The target was a DUF2958 domain-containing protein from Bacillota, possibly a single domain of it: MKLITKELEKLFEKYPIGSQDGLAGKAKVIAKFFNPTGVGTWIITEGNKLENGDYEMFGYCHLGDDEMAELGYVMLSELENLKLPFGLKVERDLYMPKDCDLIQAMKTTGITPPSYMLEDYEKEQNNDNMDYDY

The starting design was an 86-residue minibinder: MTREQARKRFNQKLFQANAKYMQRQKETYIEDLKEEDPNISEEELEERTSEYMNELARMSIEFGDYIFDLIYDGKGFGVKIEELEQ

In silico complex, binder last:
Amino acid sequence: MKLITKELEKLFEKYPIGSQDGLAGKAKVIAKFFNPTGVGTWIITEGNKLENGDYEMFGYCHLGDDEMAELGYVMLSELENLKLPFGLKVERDLYMPKDCDLIQAMKTTGITPPSYMLEDYEKEQNNDNMDYDY
Amino acid sequence: MTREQARKRFNQKLFQANAKYMQRQKETYIEDLKEEDPNISEEELEERTSEYMNELARMSIEFGDYIFDLIYDGKGFGVKIEELEQ
């Protein structure tokens, strides 16, 4: 499966590295990549296309342990070079919700968001709820 | 913690997290063997299944070592968040 489509290329142009600084769990998701044979989920929120056609991507890397998961960088080629059983490769999630943010993507994946992201995310939800109709 | 201690802990956690996938892979392999040879002995079934699961475990370690080096060294642009805070 090709990991980067023309539609994703447009999203990467919209969300280059650094473009979503400070958004934490509210950052918009470009793509979710996953290992179909075991643990490994990469939820990507930012990225730059390099001269050689590779992508430098930034997102949340989760390898089956919520405590060790963190935001970080991953190259498209690093995902493509993973050796998996049965001749399989890293795949792209085709069923991501439109305009999904990082917290939403974590929850639909079964990942527990880190508490620092939840605290900021919950504060924004509470502020939104303070706007009552009279 | 040393790099080797961290790598060992990482691989142990990764192995634990993969346990349900490996169990499903084991069950599927056993079903395939019985379908190919309905008269397979329990001894042969266990021997072939053990060899298969050892190979899956070996591949899991290779996967874990590859990923660990990328994360721990900050290579492949896996820059840790603390570098951005400086």
């Amino acid at each position: 499966m090709k990991l980067i489509t023309k539609e994703l290329e447009k999203l990467f142009e919209k969300y280059p590295i650094g473009s979503q600084d400070g958004l934490a769990g509210k950052a918009k998701v470009i793509a979710k990549f996953f290992n179909p044979t075991g643990v490994g989920t990469w939820i990507i929120t930012e990225g730059n296309k390099l001269e050689n056609g590779d992508y430098e991507m930034f997102g949340y890397c989760h390898l089956g342990d919520d405590e060790m998961a963190e935001l970080g960088y991953v190259m498209l080629s690093e995902l493509e070079n993973l050796k998996l059983p049965f001749g399989l490769k890293v795949e792209r999630d085709l069923y991501m919700p439109k305009d999904c943010d990082l917290i939403q993507a974590m929850k639909t994946t079964g990942i527990t968001p880190p508490s620092y992201m939840l605290e900021d995310y919950e504060k924004e939800q509470n502020n939104d709820n303070m706007d009552y109709d009279y | 913690m040393t790099r080797e201690q961290a790598r060992k802990r990482f691989n142990q956690k990764l192995f634990q997290a993969n346990a349900k996938y490996m169990q499903r892979q084991k069950e599927t392999y056993i079903e395939d063997l019985k379908e190919e040879d309905p008269n397979i002995s329990e001894e042969e079934l266990e021997e072939r299944t053990s060899e298969y699961m050892n190979e899956l475990a070996r591949m899991s370690i290779e996967f874990g070592d590859y990923i660990f080096d990328l994360i721990y060294d900050g290579k492949g642009f896996g820059v840790k968040i603390e570098e951005l805070e400086q």

The binder's first helix lay against target loops around Val39 and Gly64, its second ran across the target's Glu78 to Phe86, and a loop beyond it met the strand carrying the target's Tyr73. Every structure and binding outcome here was computed, not measured. Each round was judged against the best design so far, the reference.

In the first round, Lys13 to Asn with Tyr66 to Thr was expected to weaken binding. Lys13 had formed a salt bridge with the target's Asp65, which neutral asparagine cannot do, and Tyr66 had contacted the target's Glu78 and Leu82. The variant could not be placed reliably, and either replacement may have been responsible.

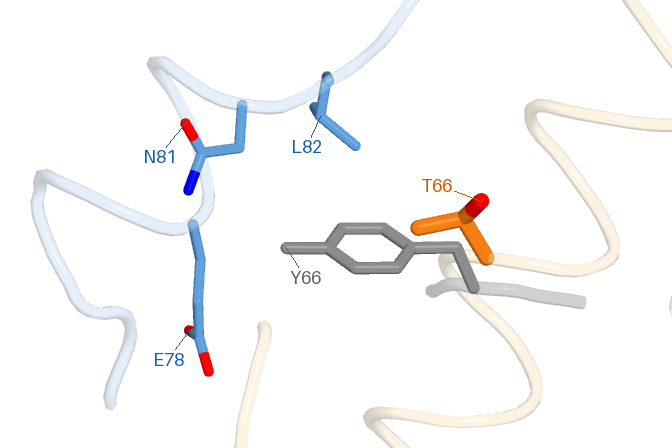
Tyr66 to Thr near target Glu78, Asn81 and Leu82, with the old side chain gray, the new one orange and target residues blue. Only one of the repeated predictions is pictured each time, with dashes for its possible hydrogen bonds; the discussion ignores those that don't recur across predictions.

Gly76 to Pro was an affinity-reducing change in the prediction. This loop glycine had only grazed the target's Tyr73 and Glu78, and the variant's position was uncertain. Proline's rigid backbone may have disturbed the hydrogen bond between neighboring Phe77 and the target strand.

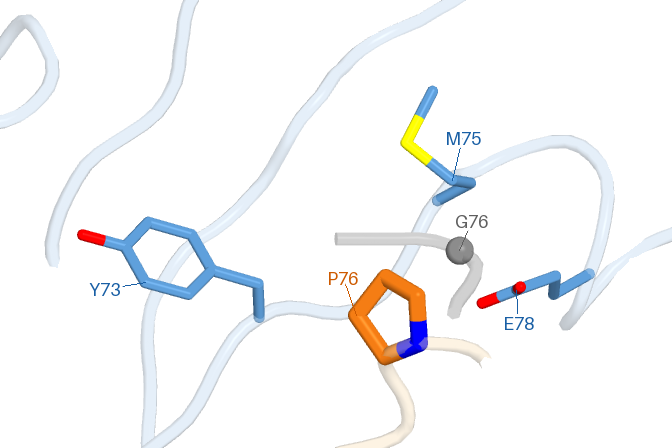
Gly76 to Pro near target Tyr73, Met75 and Glu78.

Against the reference, Asn18 to Trp ranked far lower for predicted binding. Asn18, in the first helix, had rested against the target's Val39 and hydrogen-bonded to its backbone. No dependable complex emerged, perhaps because so large a ring could not fit where the small amide had.

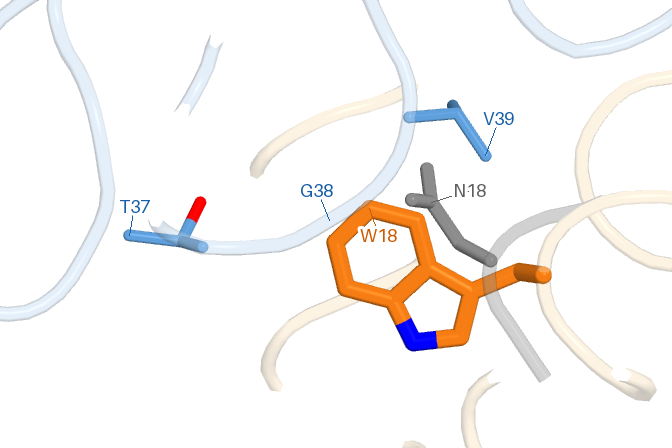
Asn18 to Trp near target Thr37, Gly38 and Val39.

With Ala17 to Asp, the modelled interface bound far worse. The alanine had sat against the target's Gly64. Without a trustworthy model of the variant, I can only infer that a carboxylate was unwelcome so near the target's acidic Asp65.

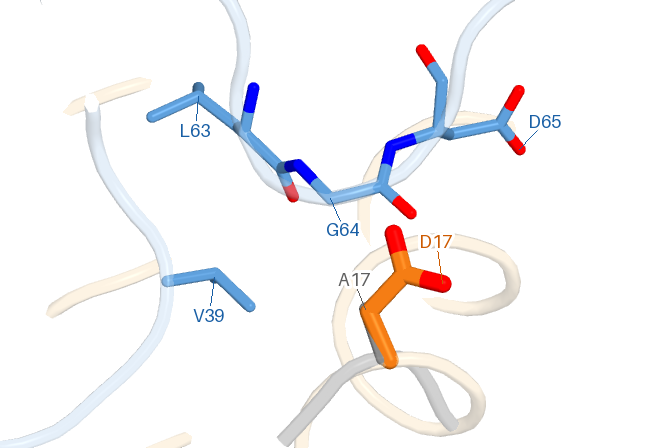
Ala17 to Asp, overlaid on the earlier design's pose, near target Val39, Leu63, Gly64 and Asp65.

Modelling suggested that with Gln25 to His and Tyr66 to Val the binder roughly retained its affinity. Histidine kept the glutamine's hydrogen bond to the backbone of target Thr37 and also leaned on that residue. Valine lost the tyrosine's hydrogen bond to the backbone of target Glu78 and scarcely reached Leu82. A gain may have offset a loss, and the starting design remained the reference.

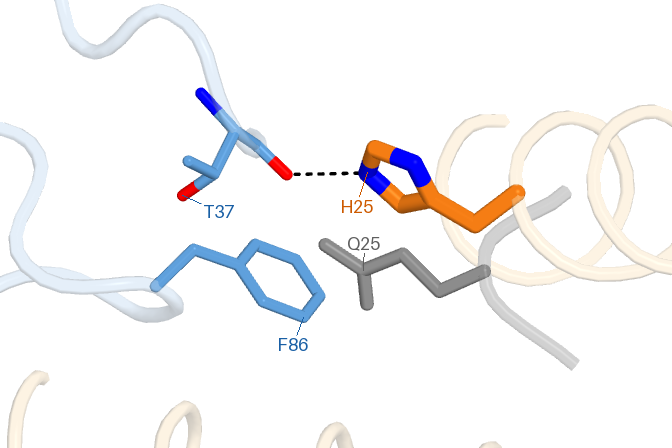
Gln25 to His near target Thr37 and Phe86.

Phe10 to Met with Gly78 to Lys was expected to weaken binding greatly. Phe10 had covered the target's hydrophobic Leu63 and Met68, while Gly78 had just brushed its Tyr73. The variant found no convincing position, so losing the ring and crowding the loop both remained possible causes.

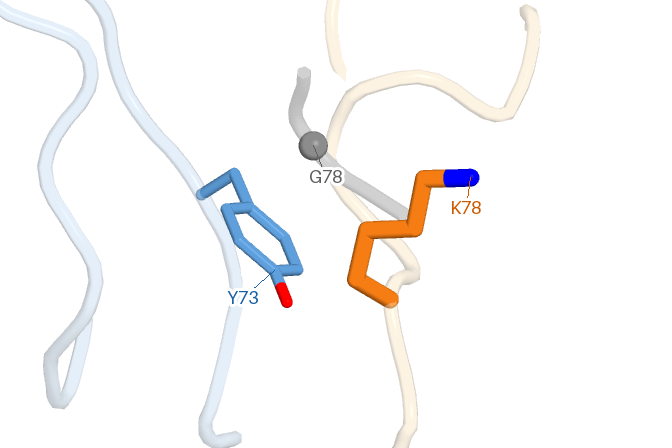
Gly78 to Lys, overlaid on the earlier design's pose, near target Tyr73.

Ile67 to Phe with Leu70 to Ser was computed to be strongly affinity-reducing. In the second helix, Ile67 had bridged the target's Leu63 and Leu82, and Leu70 had lain against its Glu78. The new arrangement was unresolved, but added bulk at one position or lost nonpolar surface at the other could have spoiled the fit.

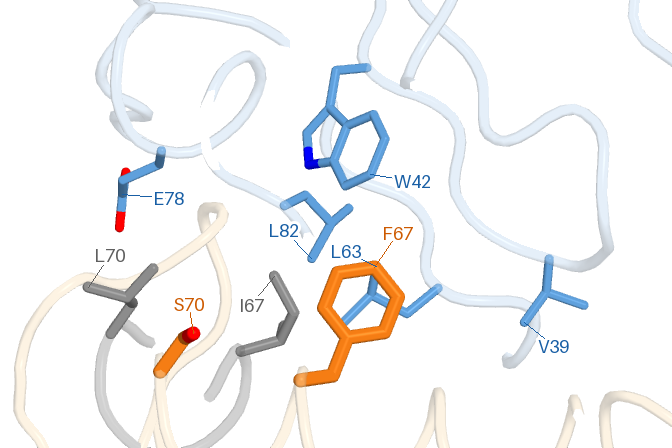
Ile67 to Phe and Leu70 to Ser near target Val39, Trp42, Leu63, Glu78 and Leu82.

Tyr52 to Phe ranked above the reference for predicted binding. Both rings packed from the second helix onto the target's Phe86. Only the hydroxyl differed, so this contact probably preferred a wholly nonpolar partner. The variant became the reference.

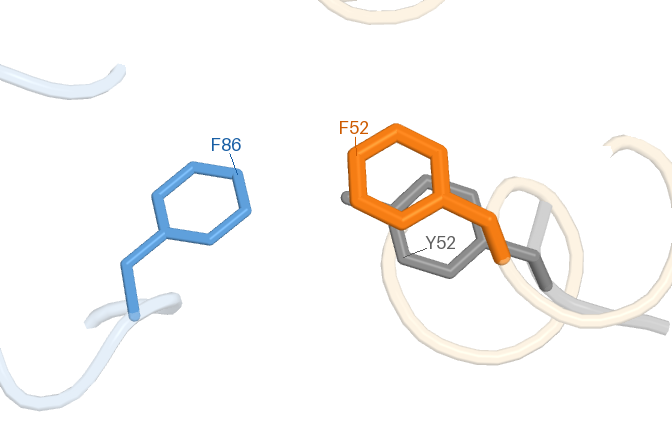
Tyr52 to Phe beside target Phe86.

For Met59 to Phe, the interface was predicted to bind far worse. The ring kept methionine's contacts with the target's Leu84 and Pro85 and added Lys83, but the binder's Gln25 lost hold of target Thr37 and Phe86. A rigid ring may have pushed the binder away where a flexible chain had fitted.

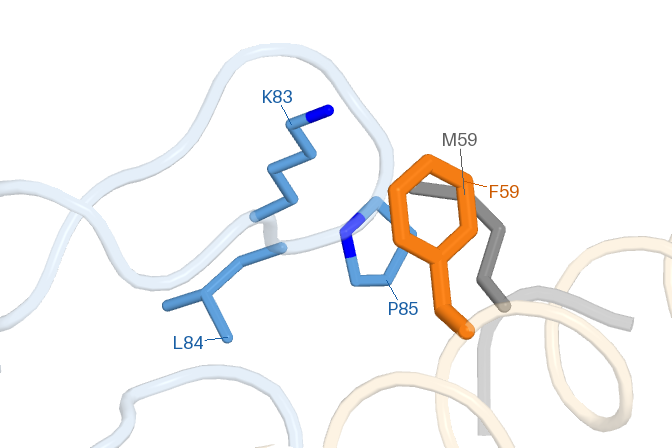
Met59 to Phe near target Lys83, Leu84 and Pro85.

Upon Phe10 to Leu with Leu56 to Phe, the modelled binder lost affinity. Leu10 no longer reached target Leu63 and hardly touched Met68, while Phe56 met target Pro85 and Phe86 as leucine had. Some contacts appeared elsewhere, but Gln25 again let go and Ile67 left target Leu63. Poorer coverage of that leucine may have contributed.

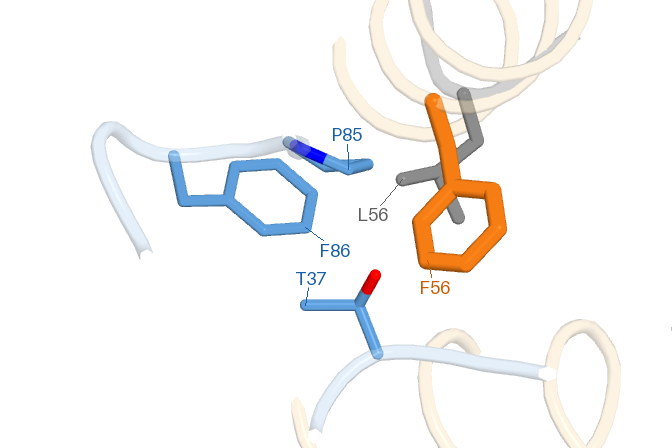
Leu56 to Phe near target Thr37, Pro85 and Phe86.

Asn18 to Ser with Tyr21 to His was expected to weaken binding sharply. Serine lost the hydrogen bond to the backbone of target Val39 and made only glancing contact. Histidine kept the tyrosine's contact with target Gly38 but not Val39, leaving that valine with little support from either position.

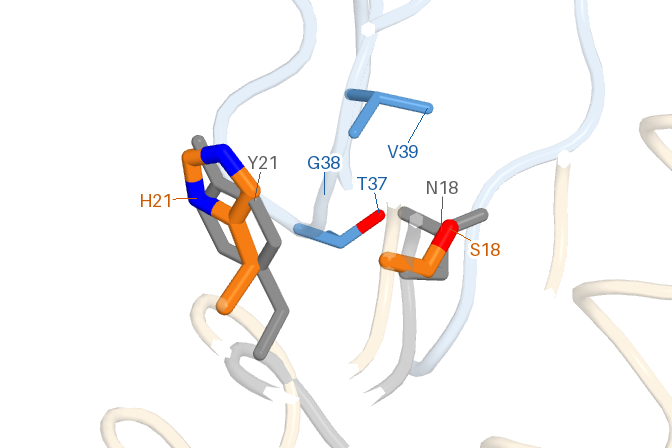
Asn18 to Ser and Tyr21 to His near target Thr37, Gly38 and Val39.

Tyr21 to His alone was also predicted to reduce affinity, though less severely. The smaller ring again reached target Gly38 but missed Val39, and Gln25 slipped off target Phe86. The comparison suggested that Ser18 had carried its own cost, probably because it was too short to make asparagine's hydrogen bond.

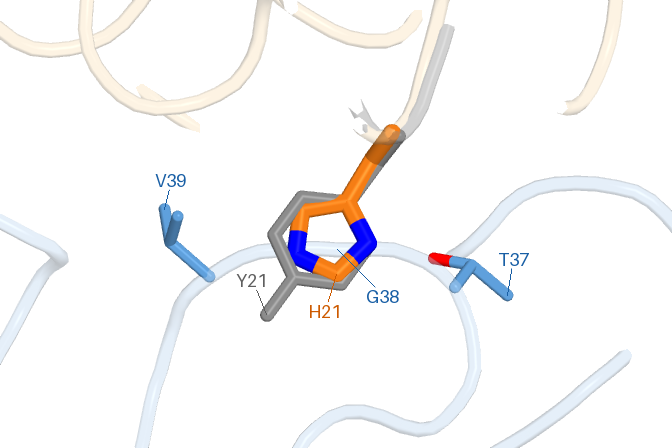
Tyr21 to His near target Thr37, Gly38 and Val39.

Met59 to Gln with Glu83 to Arg ranked far below the reference for computed binding. Glutamine kept target Pro85 and hydrogen-bonded to the backbone of Phe86, but gave up Leu84. Arginine removed a like-charge approach to target Glu67 without finding a steady partner. The binder's Gln25 and Tyr66 also lost their hydrogen bonds, which may have outweighed those apparent gains.

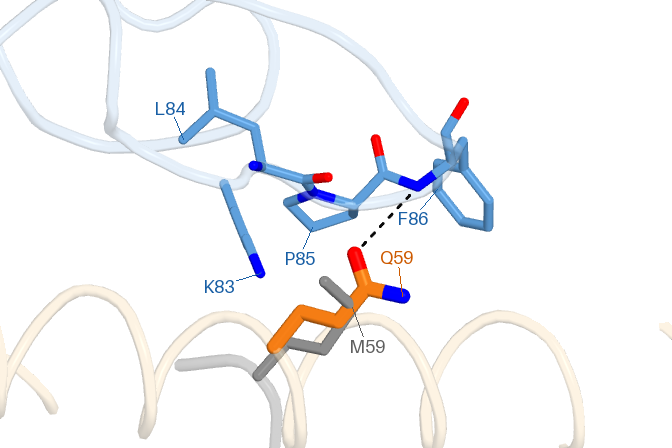
Met59 to Gln near target Lys83, Leu84, Pro85 and Phe86.

With Ala17 to Leu and Met22 to His, the modelled interface bound better. Leucine extended the alanine's contact from target Gly64 to Asp65, and the binder's Lys13 now packed against Asp65 too. Neither residue at position 22 touched the target steadily, making leucine the likelier contributor, although it was never tested alone. Both replacements joined Phe52 in the new reference.

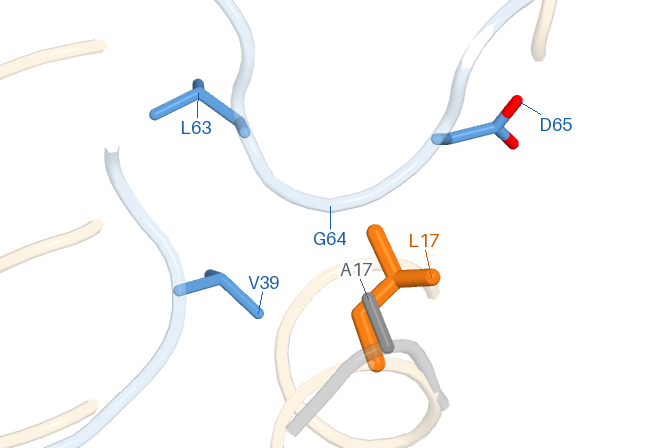
Ala17 to Leu near target Val39, Leu63, Gly64 and Asp65.

Modelling suggested that upon Phe52 to Gln the binder lost much of its affinity. Glutamine still touched target Phe86, but the salt bridge from the binder's Glu62 to target Lys83 disappeared. As with tyrosine, a more polar side chain seemed a poorer partner for that aromatic ring.

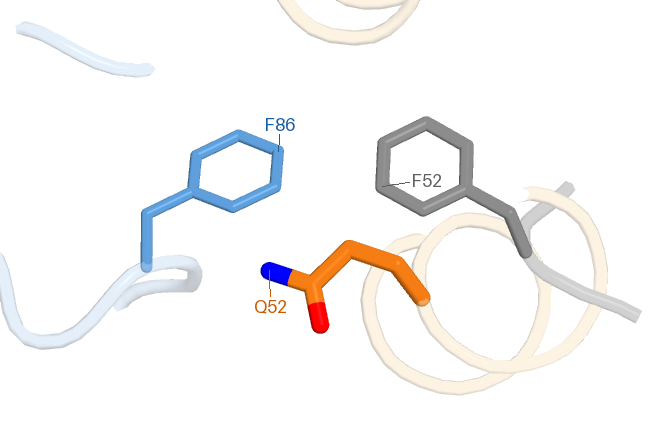
Phe52 to Gln beside target Phe86.

Tyr66 to Phe was expected to weaken binding greatly. Both rings rested on target Leu82, and the tyrosine's earlier hydrogen bond was already absent in this reference. The Glu62 salt bridge to target Lys83 was lost, but the local contacts did not explain so large a drop, especially as valine had been tolerated alongside His25.

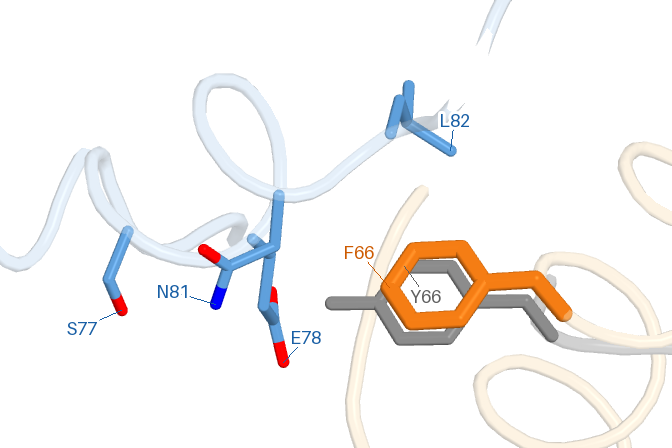
Tyr66 to Phe near target Ser77, Glu78, Asn81 and Leu82.

Tyr66 to Phe with Lys75 to Arg was likewise strongly affinity-reducing in the prediction. Lys75 had merely skimmed target Glu78, whereas arginine formed a salt bridge with it, packed against target Tyr73 and made a backbone hydrogen bond there. Phe66 touched target Glu78 as well as Leu82. Yet the Glu62 salt bridge was again missing, and the added contacts brought no rescue.

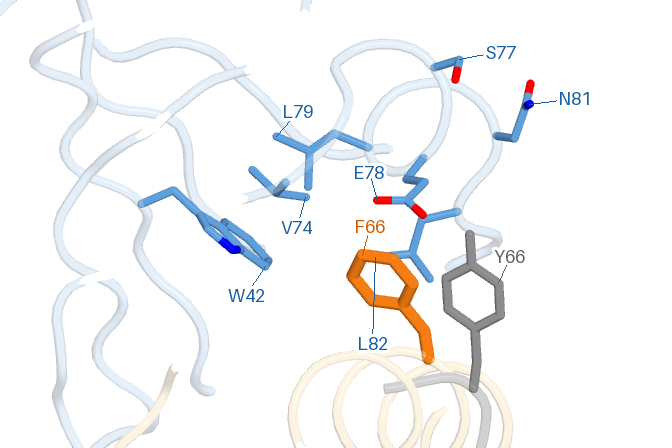
Tyr66 to Phe near target Glu78, Asn81 and Leu82.

The best design overall therefore carried Ala17 to Leu, Met22 to His and Tyr52 to Phe. It had a confidently modelled interface and was predicted to bind far better than the start: MTREQARKRFNQKLFQLNAKYHQRQKETYIEDLKEEDPNISEEELEERTSEFMNELARMSIEFGDYIFDLIYDGKGFGVKIEELEQ

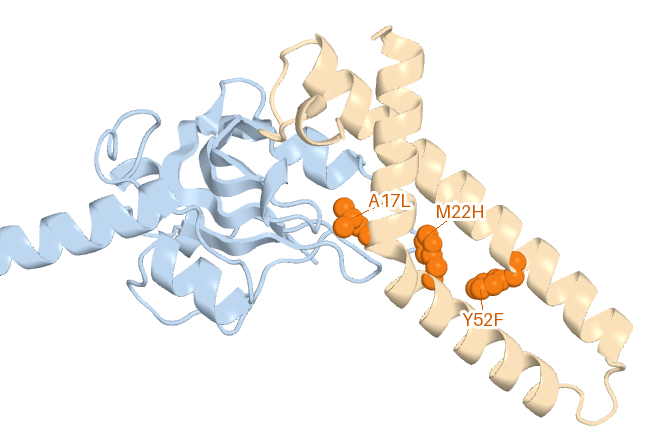
The final complex, with the target pale blue, the binder pale orange and side chains differing from the start as orange spheres.

Taken together, the predictions favored well-fitted nonpolar surfaces with a few polar anchors. On the first helix, that meant Phe10 over target Leu63 and Met68, Lys13 paired with target Asp65, and probably leucine at 17. Asn18 and Tyr21 suited the target loop around Val39, with Gln25 bonding to the backbone of its Thr37. On the second helix, Phe52, Leu56 and flexible Met59 covered the target's Leu84 to Phe86, Glu62 paired with its Lys83, and Phe63, Tyr66 and Ile67 surrounded its Leu82. The binder's Phe77, Gly78 and Lys80 added backbone hydrogen bonds along the target's Met68 to Tyr73.

The models disfavored an acid at binder position 17, tryptophan or serine at 18, histidine at 21, a polar group at 52, phenylalanine at 59 or 66, and proline at 76. Replacements tested only in pairs gave less certain guidance, and new contacts were a poor sign of predicted gain when existing anchors were lost.